# Mutating an antibody Fv against an Enterobacter fimbrial protein

The target, an Enterobacter fimbrial protein or possibly one domain of it: MLTVTFSGTADSQNPELFAIEAVTDSASGLAMGIYDSNGQRIAPGETSSGVMLKPGQTSVELDFFARYVTVMDSVRVGNANVVVTFMVNYS

The starting antibody Fv: VH: QVQLVQSGAEVKKPGSSVKVSCKASGYTFTYNFMHWVRQAPGQGLEWIGYIDPLDGYTEYNQKFKDKATITADESTNTAYMELSSLRSEDTAVYYCARNPKNSGYWGQGTLVTVSS VL: DIQMTQSPSTLSASVGDRVTITCSASSSVNTLHWYQQKPGKAPKLLIYTDSNLASGVPARFSGSGSGTEFTLTISSLQPDDFATYYCHQSYNKPWTFGQGTKVEVK

Predicted starting complex, target first:
Amino acid sequence: MLTVTFSGTADSQNPELFAIEAVTDSASGLAMGIYDSNGQRIAPGETSSGVMLKPGQTSVELDFFARYVTVMDSVRVGNANVVVTFMVNYS
Amino acid sequence: QVQLVQSGAEVKKPGSSVKVSCKASGYTFTYNFMHWVRQAPGQGLEWIGYIDPLDGYTEYNQKFKDKATITADESTNTAYMELSSLRSEDTAVYYCARNPKNSGYWGQGTLVTVSS
Amino acid sequence: DIQMTQSPSTLSASVGDRVTITCSASSSVNTLHWYQQKPGKAPKLLIYTDSNLASGVPARFSGSGSGTEFTLTISSLQPDDFATYYCHQSYNKPWTFGQGTKVEVK
């Protein structure tokens, strides 16, 4: 069973989202959501649904996507870098 | 228990519109996209689009982008799909579905019939 | 759009039979699911992400395949298994379904 645990700084407005790095000229009013291929959101510190390796399989592709989510009524443009660490779990 | 309960069947005339509701319970509404899927009589399934209830972001199958408008109200845990400029070929059962992966929760379906 | 083509369209079988349904994608997909649907009911998830059995689904159901070719197998058909089966890819938008395979009593 393969799973992925995502870690990073939670957003102050919505702790289920990943915060944008606080640097000079950072964007505001946005945070990052991470989702599995079916659109289930994975919060900071949460682990994805599992995938079983098939007999004879030597590689697997695990697909996730990210989108910027509005967390305030207004958005200020700027740098929107997000650092997310992930750990692949094998059991 | 996760439940998706849809509004009742509708009979509409061509050219009108209809708004189907899907009330969610038993989970945190903003944790998943809400999908809409249709099934015409005797036909297979077609994906219409989804909404992220967290901020109202939507994506649509190109086939339906001028037909369907998907919205959500986080305060009532309810997703909506409005179909505009109805034609007879829009007659179908319309389903809301939460995250089909793992457990796959679907509403009971809403029959929309478009006839003169 | 990725086209999903199921074979056969209709299958006649008896209780106890081994049933095999195939699904071909027009290009490679990583996330393929299988659904069962009975008349008047919403689809029910059987297999997610190629080969993972959904919660509460009997072990006689199995999924296999990768890339463009996928198979749903029912090892010993039961009376409850007479239904229509759909494959579904959620890898590339728009997400698409196969046209369905009806499994009916022989």

The site combined target strand residues, including Tyr35, Phe65, Arg67 and Val69, with several loops. These supplied a stretch from Asp36 to Arg41 and the acidic Glu16, Glu46, Glu61 and Asp63. Numbering runs sequentially along each chain, with no antibody scheme applied.

Nobody measured binding here; every structure and outcome came from computational prediction. Each step was made on the best design so far, the incumbent, and compared with it.

## Step 1: heavy-chain N102R/G104A and light-chain S51T

Heavy-chain Asn102 and Gly104, in CDR-H3, had no steady contact with the target, while light-chain Ser51, in CDR-L2, grazed target Lys54. The variant was predicted to associate less readily than the incumbent and was dropped. The model could not place it confidently, and no single mutation could be blamed.

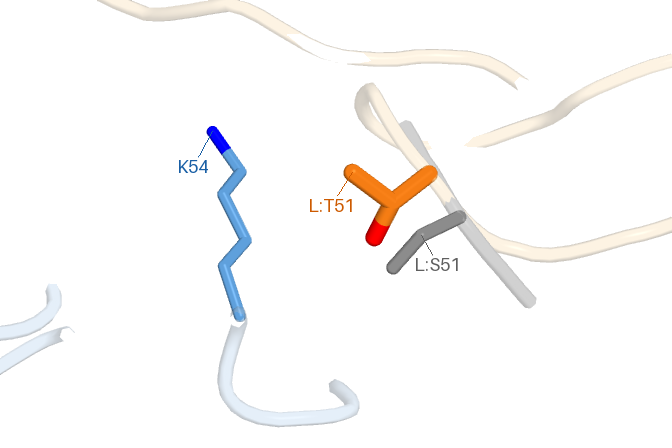
Light-chain S51T beside target Lys54, with the old side chain gray, the new one orange and target residues blue. Here and below, any dashes link polar atoms that lie close in one sampled model; some don't hold up in repeat predictions, and the text doesn't count them.

## Step 2: heavy-chain N32Y

Asn32, in CDR-H1, lay at the edge of contact with target Gly39 and Gln40. Predicted binding deteriorated with tyrosine there, so asparagine stayed. Without a reliable pose, there was no telling what the ring did against this loop.

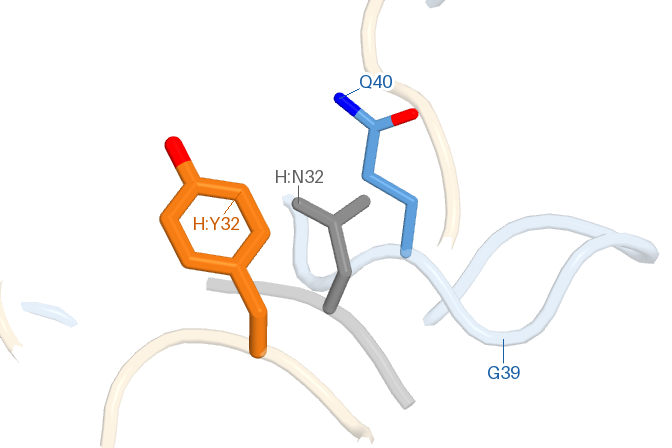
Heavy-chain N32Y with target Gly39 and Gln40.

## Step 3: light-chain Y91F

Tyr91, in CDR-L3, rested against target Asp63. Removing its hydroxyl yielded a binder expected to grip less firmly, and the incumbent stood. The variant's placement was uncertain, though a polar ring edge may be a better neighbor for a carboxylate.

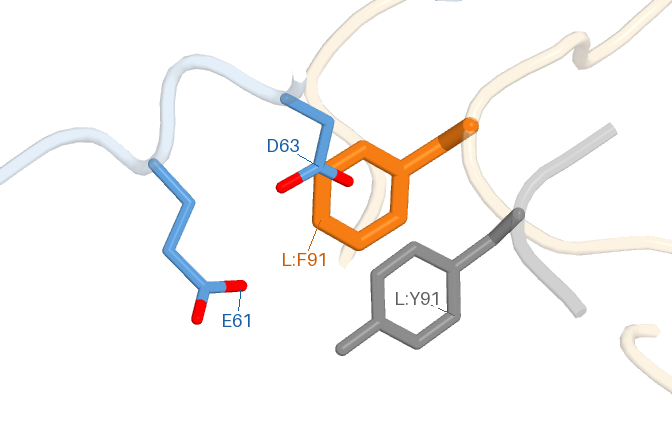
Light-chain Y91F with target Glu61 and Asp63.

## Step 4: heavy-chain F33Y

Phe33, in CDR-H1, packed against target Tyr35, Gly39 and Phe65 and shared a backbone hydrogen bond with Gly39. Adding a hydroxyl weakened predicted affinity, and phenylalanine was retained. No convincing pose emerged; perhaps this aromatic patch offered neither room nor a partner for a polar tip.

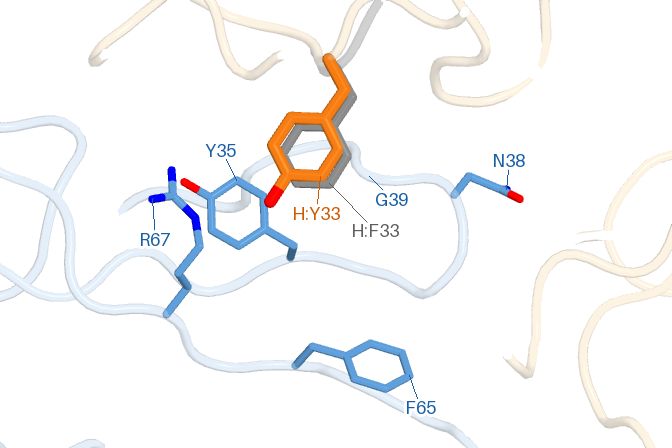
Heavy-chain F33Y among target Tyr35, Gly39, Phe65 and Arg67.

## Step 5: heavy-chain L54I/D55E and light-chain N52A

In CDR-H2, Leu54 lay against target Leu17, Arg41 and Val69. Asp55 formed a salt bridge with target Arg67, touched Val69 and hydrogen-bonded to the Thr70 backbone. Light-chain Asn52 bonded to the backbone of target Met52.

The variant was modelled as associating less readily, and was discarded. Its pose was unresolved. Altered branching, a longer acid or the missing amide could each have disturbed the fit.

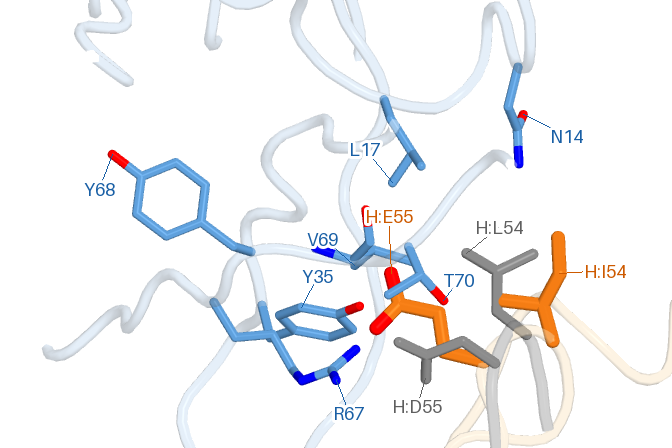
Heavy-chain L54I/D55E, laid onto the earlier design's pose, near target Leu17, Arg67, Val69 and Thr70.

## Step 6: heavy-chain Y57E

Tyr57, in CDR-H2, leaned on target Arg67. Computed binding declined with glutamate, so the tyrosine remained. The complex was too uncertain to read, but heavy-chain Asp52 and Asp55 already paired with that arginine, and another acid probably added crowded charge at the cost of a flat packing surface.

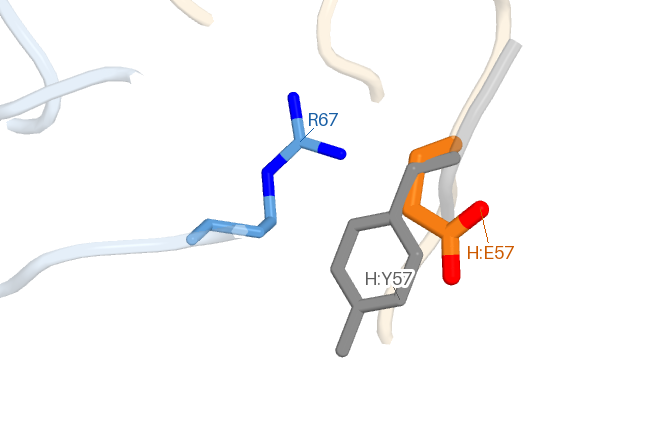
Heavy-chain Y57E beside target Arg67.

## Step 7: heavy-chain Y31W

Tyr31, in CDR-H1, packed against and hydrogen-bonded to target Glu16, while its backbone paired with that of Arg41. Tryptophan gave a binder with a looser predicted grip and was not kept. There was no dependable pose, though a bulky indole may suit these charged surroundings poorly.

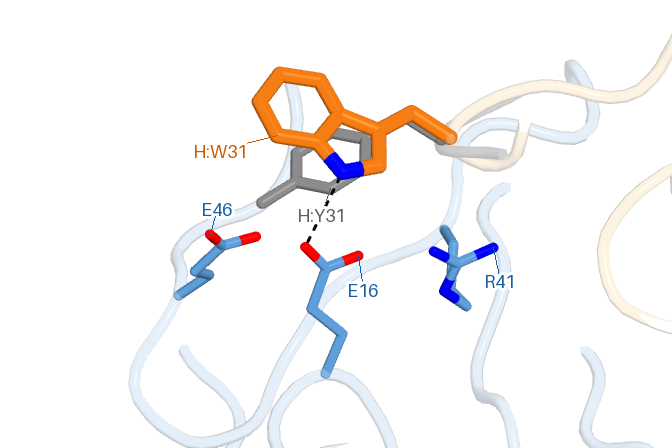
Heavy-chain Y31W with target Glu16, Arg41 and Glu46.

## Step 8: heavy-chain L54D

Leu54 still sat against target Leu17, Arg41 and Val69. Aspartate lowered the expected affinity, leaving the starting design as incumbent. The model again settled on no clear pose. Despite the nearby arginine, a carboxylate was presumably a poor substitute for hydrophobic packing on leucine and valine.

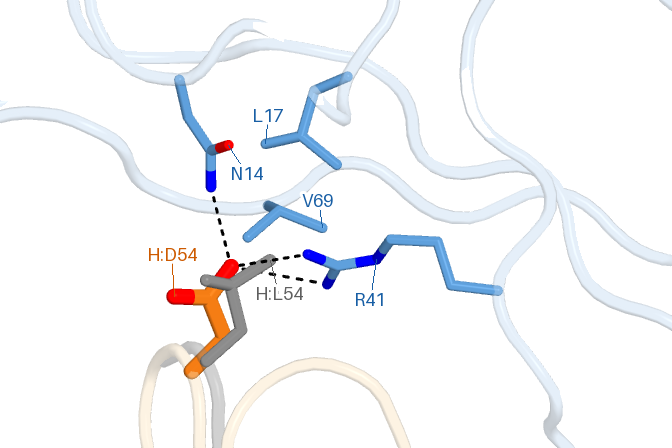
Heavy-chain L54D with target Leu17, Arg41 and Val69.

## Step 9: light-chain N30R

Asn30, in CDR-L1, hydrogen-bonded to target Glu61 and Asp63 and packed against Glu61. The arginine variant was predicted to associate more readily and became the incumbent.

Arg30 kept the packing and formed salt bridges with both acids, so charge complementarity was the likely gain. Heavy-chain Tyr31 also came to rest on target Arg41. These changes apparently outweighed losses in the light chain, where Thr49 left target Val51 and Asp50 lost its salt bridge to Lys54.

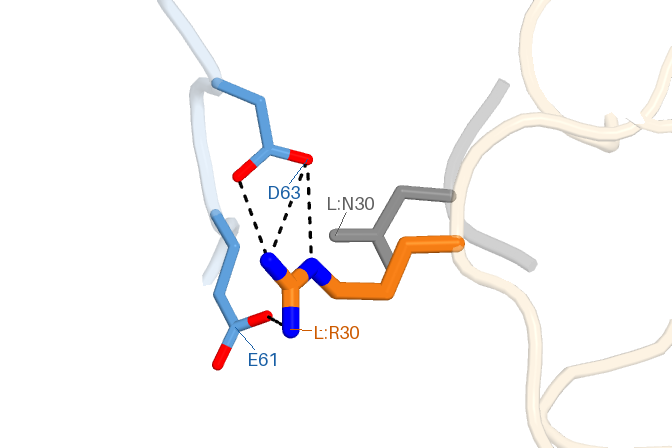
Light-chain N30R with target Glu61 and Asp63.

## Step 10: light-chain K93F

Lys93, in CDR-L3, made no persistent contact with the target. Predicted binding improved with phenylalanine, and the mutation was carried forward.

Phe93 did not engage the target either. Elsewhere, heavy-chain Asn99 gained a hydrogen bond to the target Asn38 backbone, while heavy-chain Phe33 lost its bond to Gly39 and Lys101 its packing on Gln40. These contacts did not explain the gain, which may have been indirect.

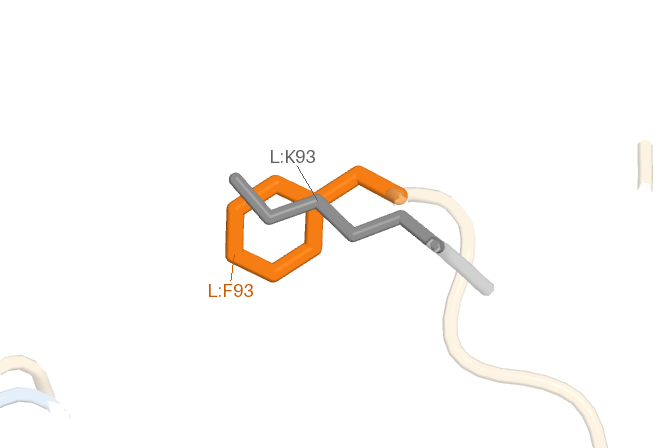
Light-chain K93F, with no target residue close enough to be drawn.

## Step 11: heavy-chain Y31K

By now Tyr31 packed against target Glu16 and Arg41, hydrogen-bonded to Glu46 and retained its backbone pairing with Arg41. Lysine yielded a binder expected to grip more firmly, and this became the incumbent.

Lys31 formed salt bridges with Glu16 and Glu46, kept the packing and backbone pairing with Arg41, and added a hydrogen bond to that residue's backbone. Neighboring heavy-chain Asn32 settled onto target Gln40. The acids probably offset the like charge of Arg41, and a flexible cation could exploit them as neither tyrosine nor tryptophan could.

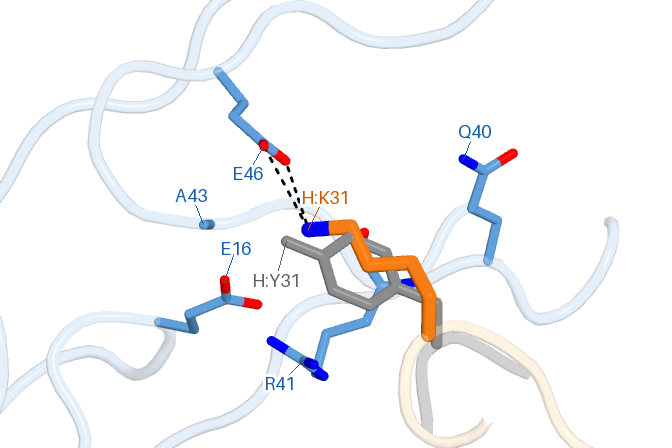
Heavy-chain Y31K with target Glu16, Arg41 and Glu46.

## Step 12: heavy-chain N32Y

Asn32 now packed against target Gln40, a different setting from step 2. This time tyrosine left predicted affinity about where it was, and the incumbent was unchanged. The ring took over the same packing without adding a hydrogen bond, while heavy-chain Lys101 lost its bond to target Ser49.

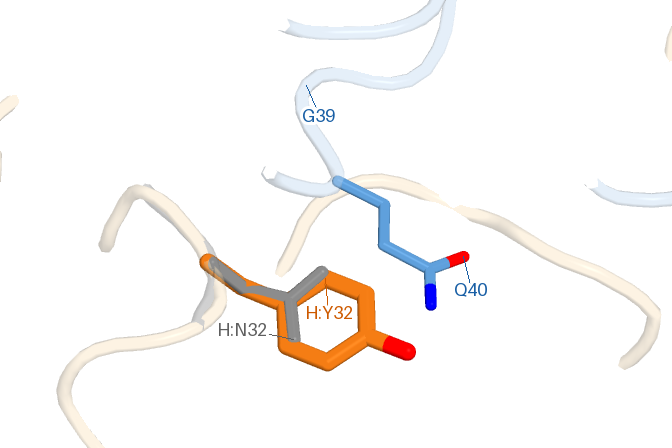
Heavy-chain N32Y against target Gly39 and Gln40.

## Step 13: heavy-chain P100S

Pro100, in CDR-H3, only brushed target Asn38. The serine variant was computed to associate about as readily as the incumbent and was not adopted.

Ser100 was just as peripheral. Heavy-chain Phe33 regained its backbone bond to target Gly39, and heavy-chain Asp52 packed against Tyr35. However, heavy-chain Asn99 lost its bond to target Asn38, and Lys101 those to Gln40 and Ser49. The exchanges seemed to cancel.

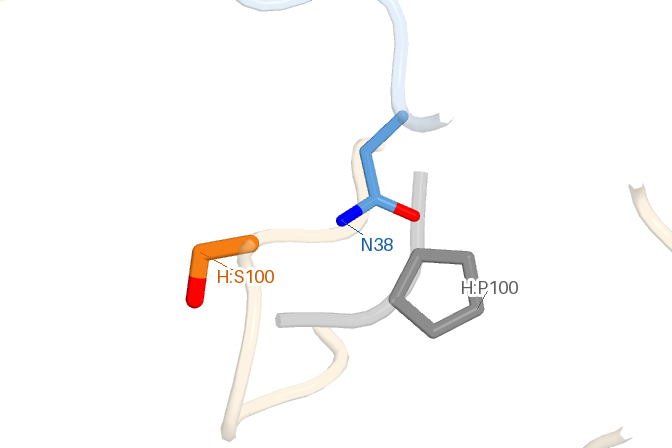
Heavy-chain P100S near target Asn38, with the old binder laid onto the new pose.

## Step 14: heavy-chain N32Y/P100S and light-chain T31S

Heavy-chain Asn32 lay against target Gln40 and Pro100 brushed Asn38, while light-chain Thr31, in CDR-L1, grazed Ser37. With all three replaced, modelled binding improved, and the variant took over as incumbent.

Tyr32 now hydrogen-bonded to Gln40 as well as packing on it, and Ser100 also reached Gln40. The contact exchanges of step 13 recurred, but heavy-chain His35 additionally bonded to the target Asn38 backbone. Light-chain Ser31 remained marginal, near target Ser37 and Asp63. Since neither heavy-chain mutation had helped alone, they may have cooperated around Gln40, although a contribution from T31S could not be excluded.

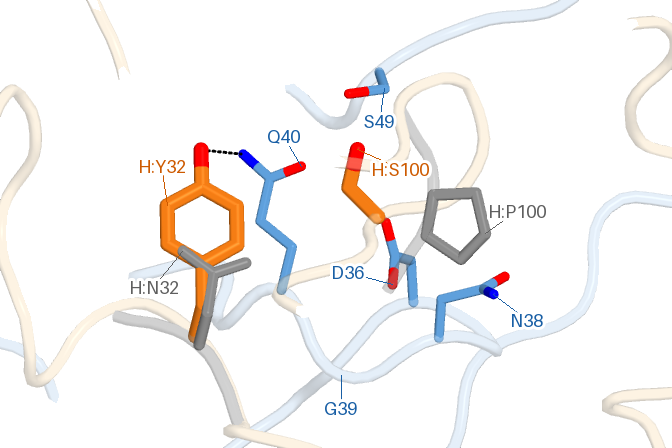
Heavy-chain N32Y/P100S with target Asp36, Asn38, Gly39, Gln40 and Ser49.

## Step 15: heavy-chain D52E

Asp52, in CDR-H2, packed against and hydrogen-bonded to target Tyr35 and formed a salt bridge with Arg67. Lengthening it by a methylene gave a binder predicted to grip far less firmly, and it was rejected.

Glu52 abandoned both partners for a salt bridge with target Arg41. Heavy-chain Lys31 lost its packing on that arginine, and heavy-chain His35 its bond to target Asn38. A new hydrogen bond from light-chain Ser31 to target Ser37 did not compensate. The position evidently needed the right reach as well as the right charge.

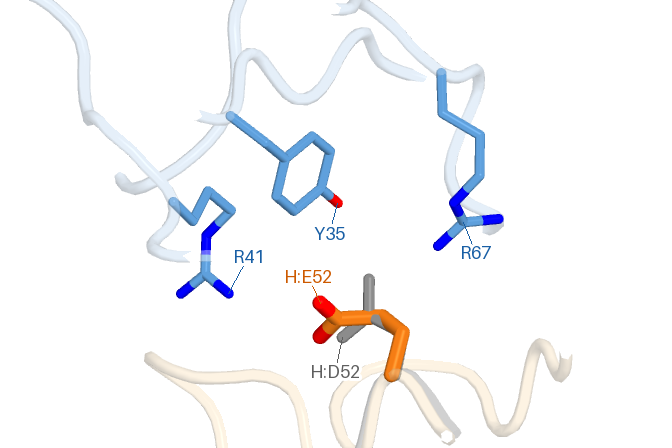
Heavy-chain D52E with target Tyr35, Arg41 and Arg67.

## Step 16: heavy-chain Y32N

Tyr32 both packed against target Gln40 and hydrogen-bonded to it. Restoring asparagine weakened predicted affinity, so tyrosine stayed.

Asn32 kept only the packing. Heavy-chain Ser100 also left Gln40, and heavy-chain His35 and Lys101 lost hydrogen bonds to target Asn38 and Asp36, respectively. This reversion isolated a contribution from Tyr32, which perhaps helped seat CDR-H3. Read with steps 2 and 12, it suggested that the ring's value depended on the surrounding sequence.

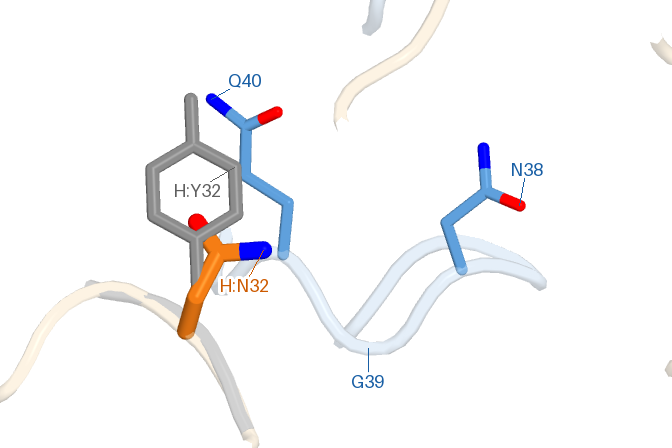
Heavy-chain Y32N with target Asn38, Gly39 and Gln40.

## Step 17: heavy-chain F29L/D55A/Y57E

Phe29, in CDR-H1, had no stable target contact. Asp55 engaged target Arg67, Val69 and the Thr70 backbone, and Tyr57 lay against Arg67. The variant was predicted to associate far less readily and was set aside.

It could not be placed with confidence. Removing both an acid and a ring from around Arg67 was a plausible cause, consistent with step 6, but F29L might also have unsettled its own loop.

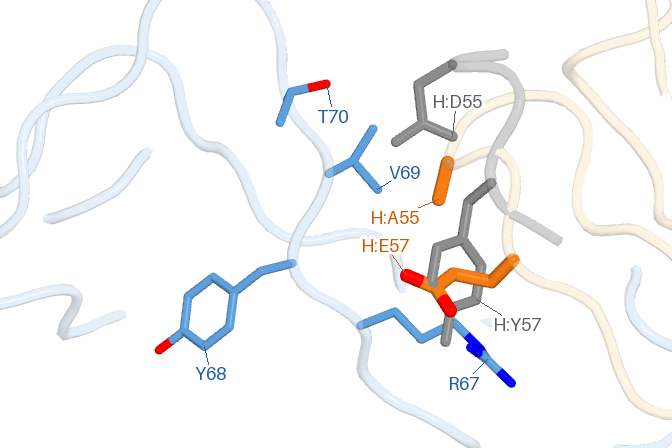
Heavy-chain D55A/Y57E with target Arg67, Val69 and Thr70.

## The best design and what the target wants

The best design came from step 14, carrying heavy-chain Y31K/N32Y/P100S and light-chain N30R/T31S/K93F: VH: QVQLVQSGAEVKKPGSSVKVSCKASGYTFTKYFMHWVRQAPGQGLEWIGYIDPLDGYTEYNQKFKDKATITADESTNTAYMELSSLRSEDTAVYYCARNSKNSGYWGQGTLVTVSS VL: DIQMTQSPSTLSASVGDRVTITCSASSSVRSLHWYQQKPGKAPKLLIYTDSNLASGVPARFSGSGSGTEFTLTISSLQPDDFATYYCHQSYNFPWTFGQGTKVEVK

Its predicted binding was far better than that of the start, and its interface was modelled with confidence.

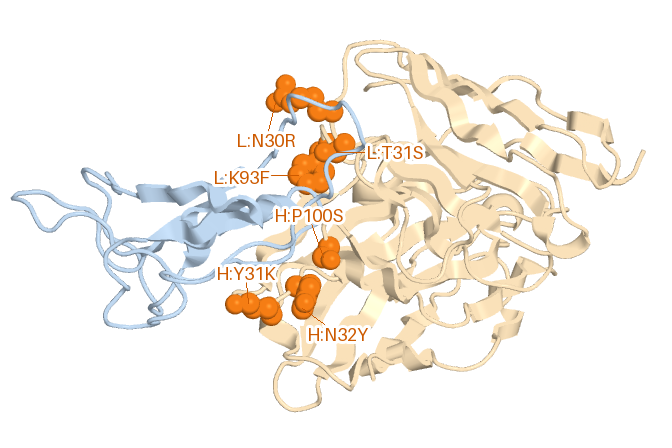
The whole final complex, with the target pale blue, the binder pale orange and side chains that differ from the start as orange spheres.

The predictions favored long, positive side chains facing the target's acids: arginine at light-chain 30 for Glu61 and Asp63, and lysine at heavy-chain 31 for Glu46, although its bridge to Glu16 did not persist in the final model. Around target Arg67, they favored keeping short acids at heavy-chain 52 and 55, with tyrosine at 57. The hydrophobic patches suited heavy-chain Phe33 against target Tyr35 and Phe65, and heavy-chain Leu54 against target Leu17 and Val69.

Along the target's Asp36 to Arg41 loop, the preferred design used backbone hydrogen bonds and put heavy-chain Tyr32 on Gln40, a tyrosine that helped only in the company of heavy-chain Ser100 and light-chain Ser31. Light-chain Phe93 was favored without an evident interface role.

The predictions argued most sharply against lengthening heavy-chain Asp52. They also disfavored acids at heavy-chain 54 or 57, tryptophan at 31, a hydroxyl on Phe33 and removal of the hydroxyl from light-chain Tyr91, though those variants lacked reliable poses and their explanations remained tentative.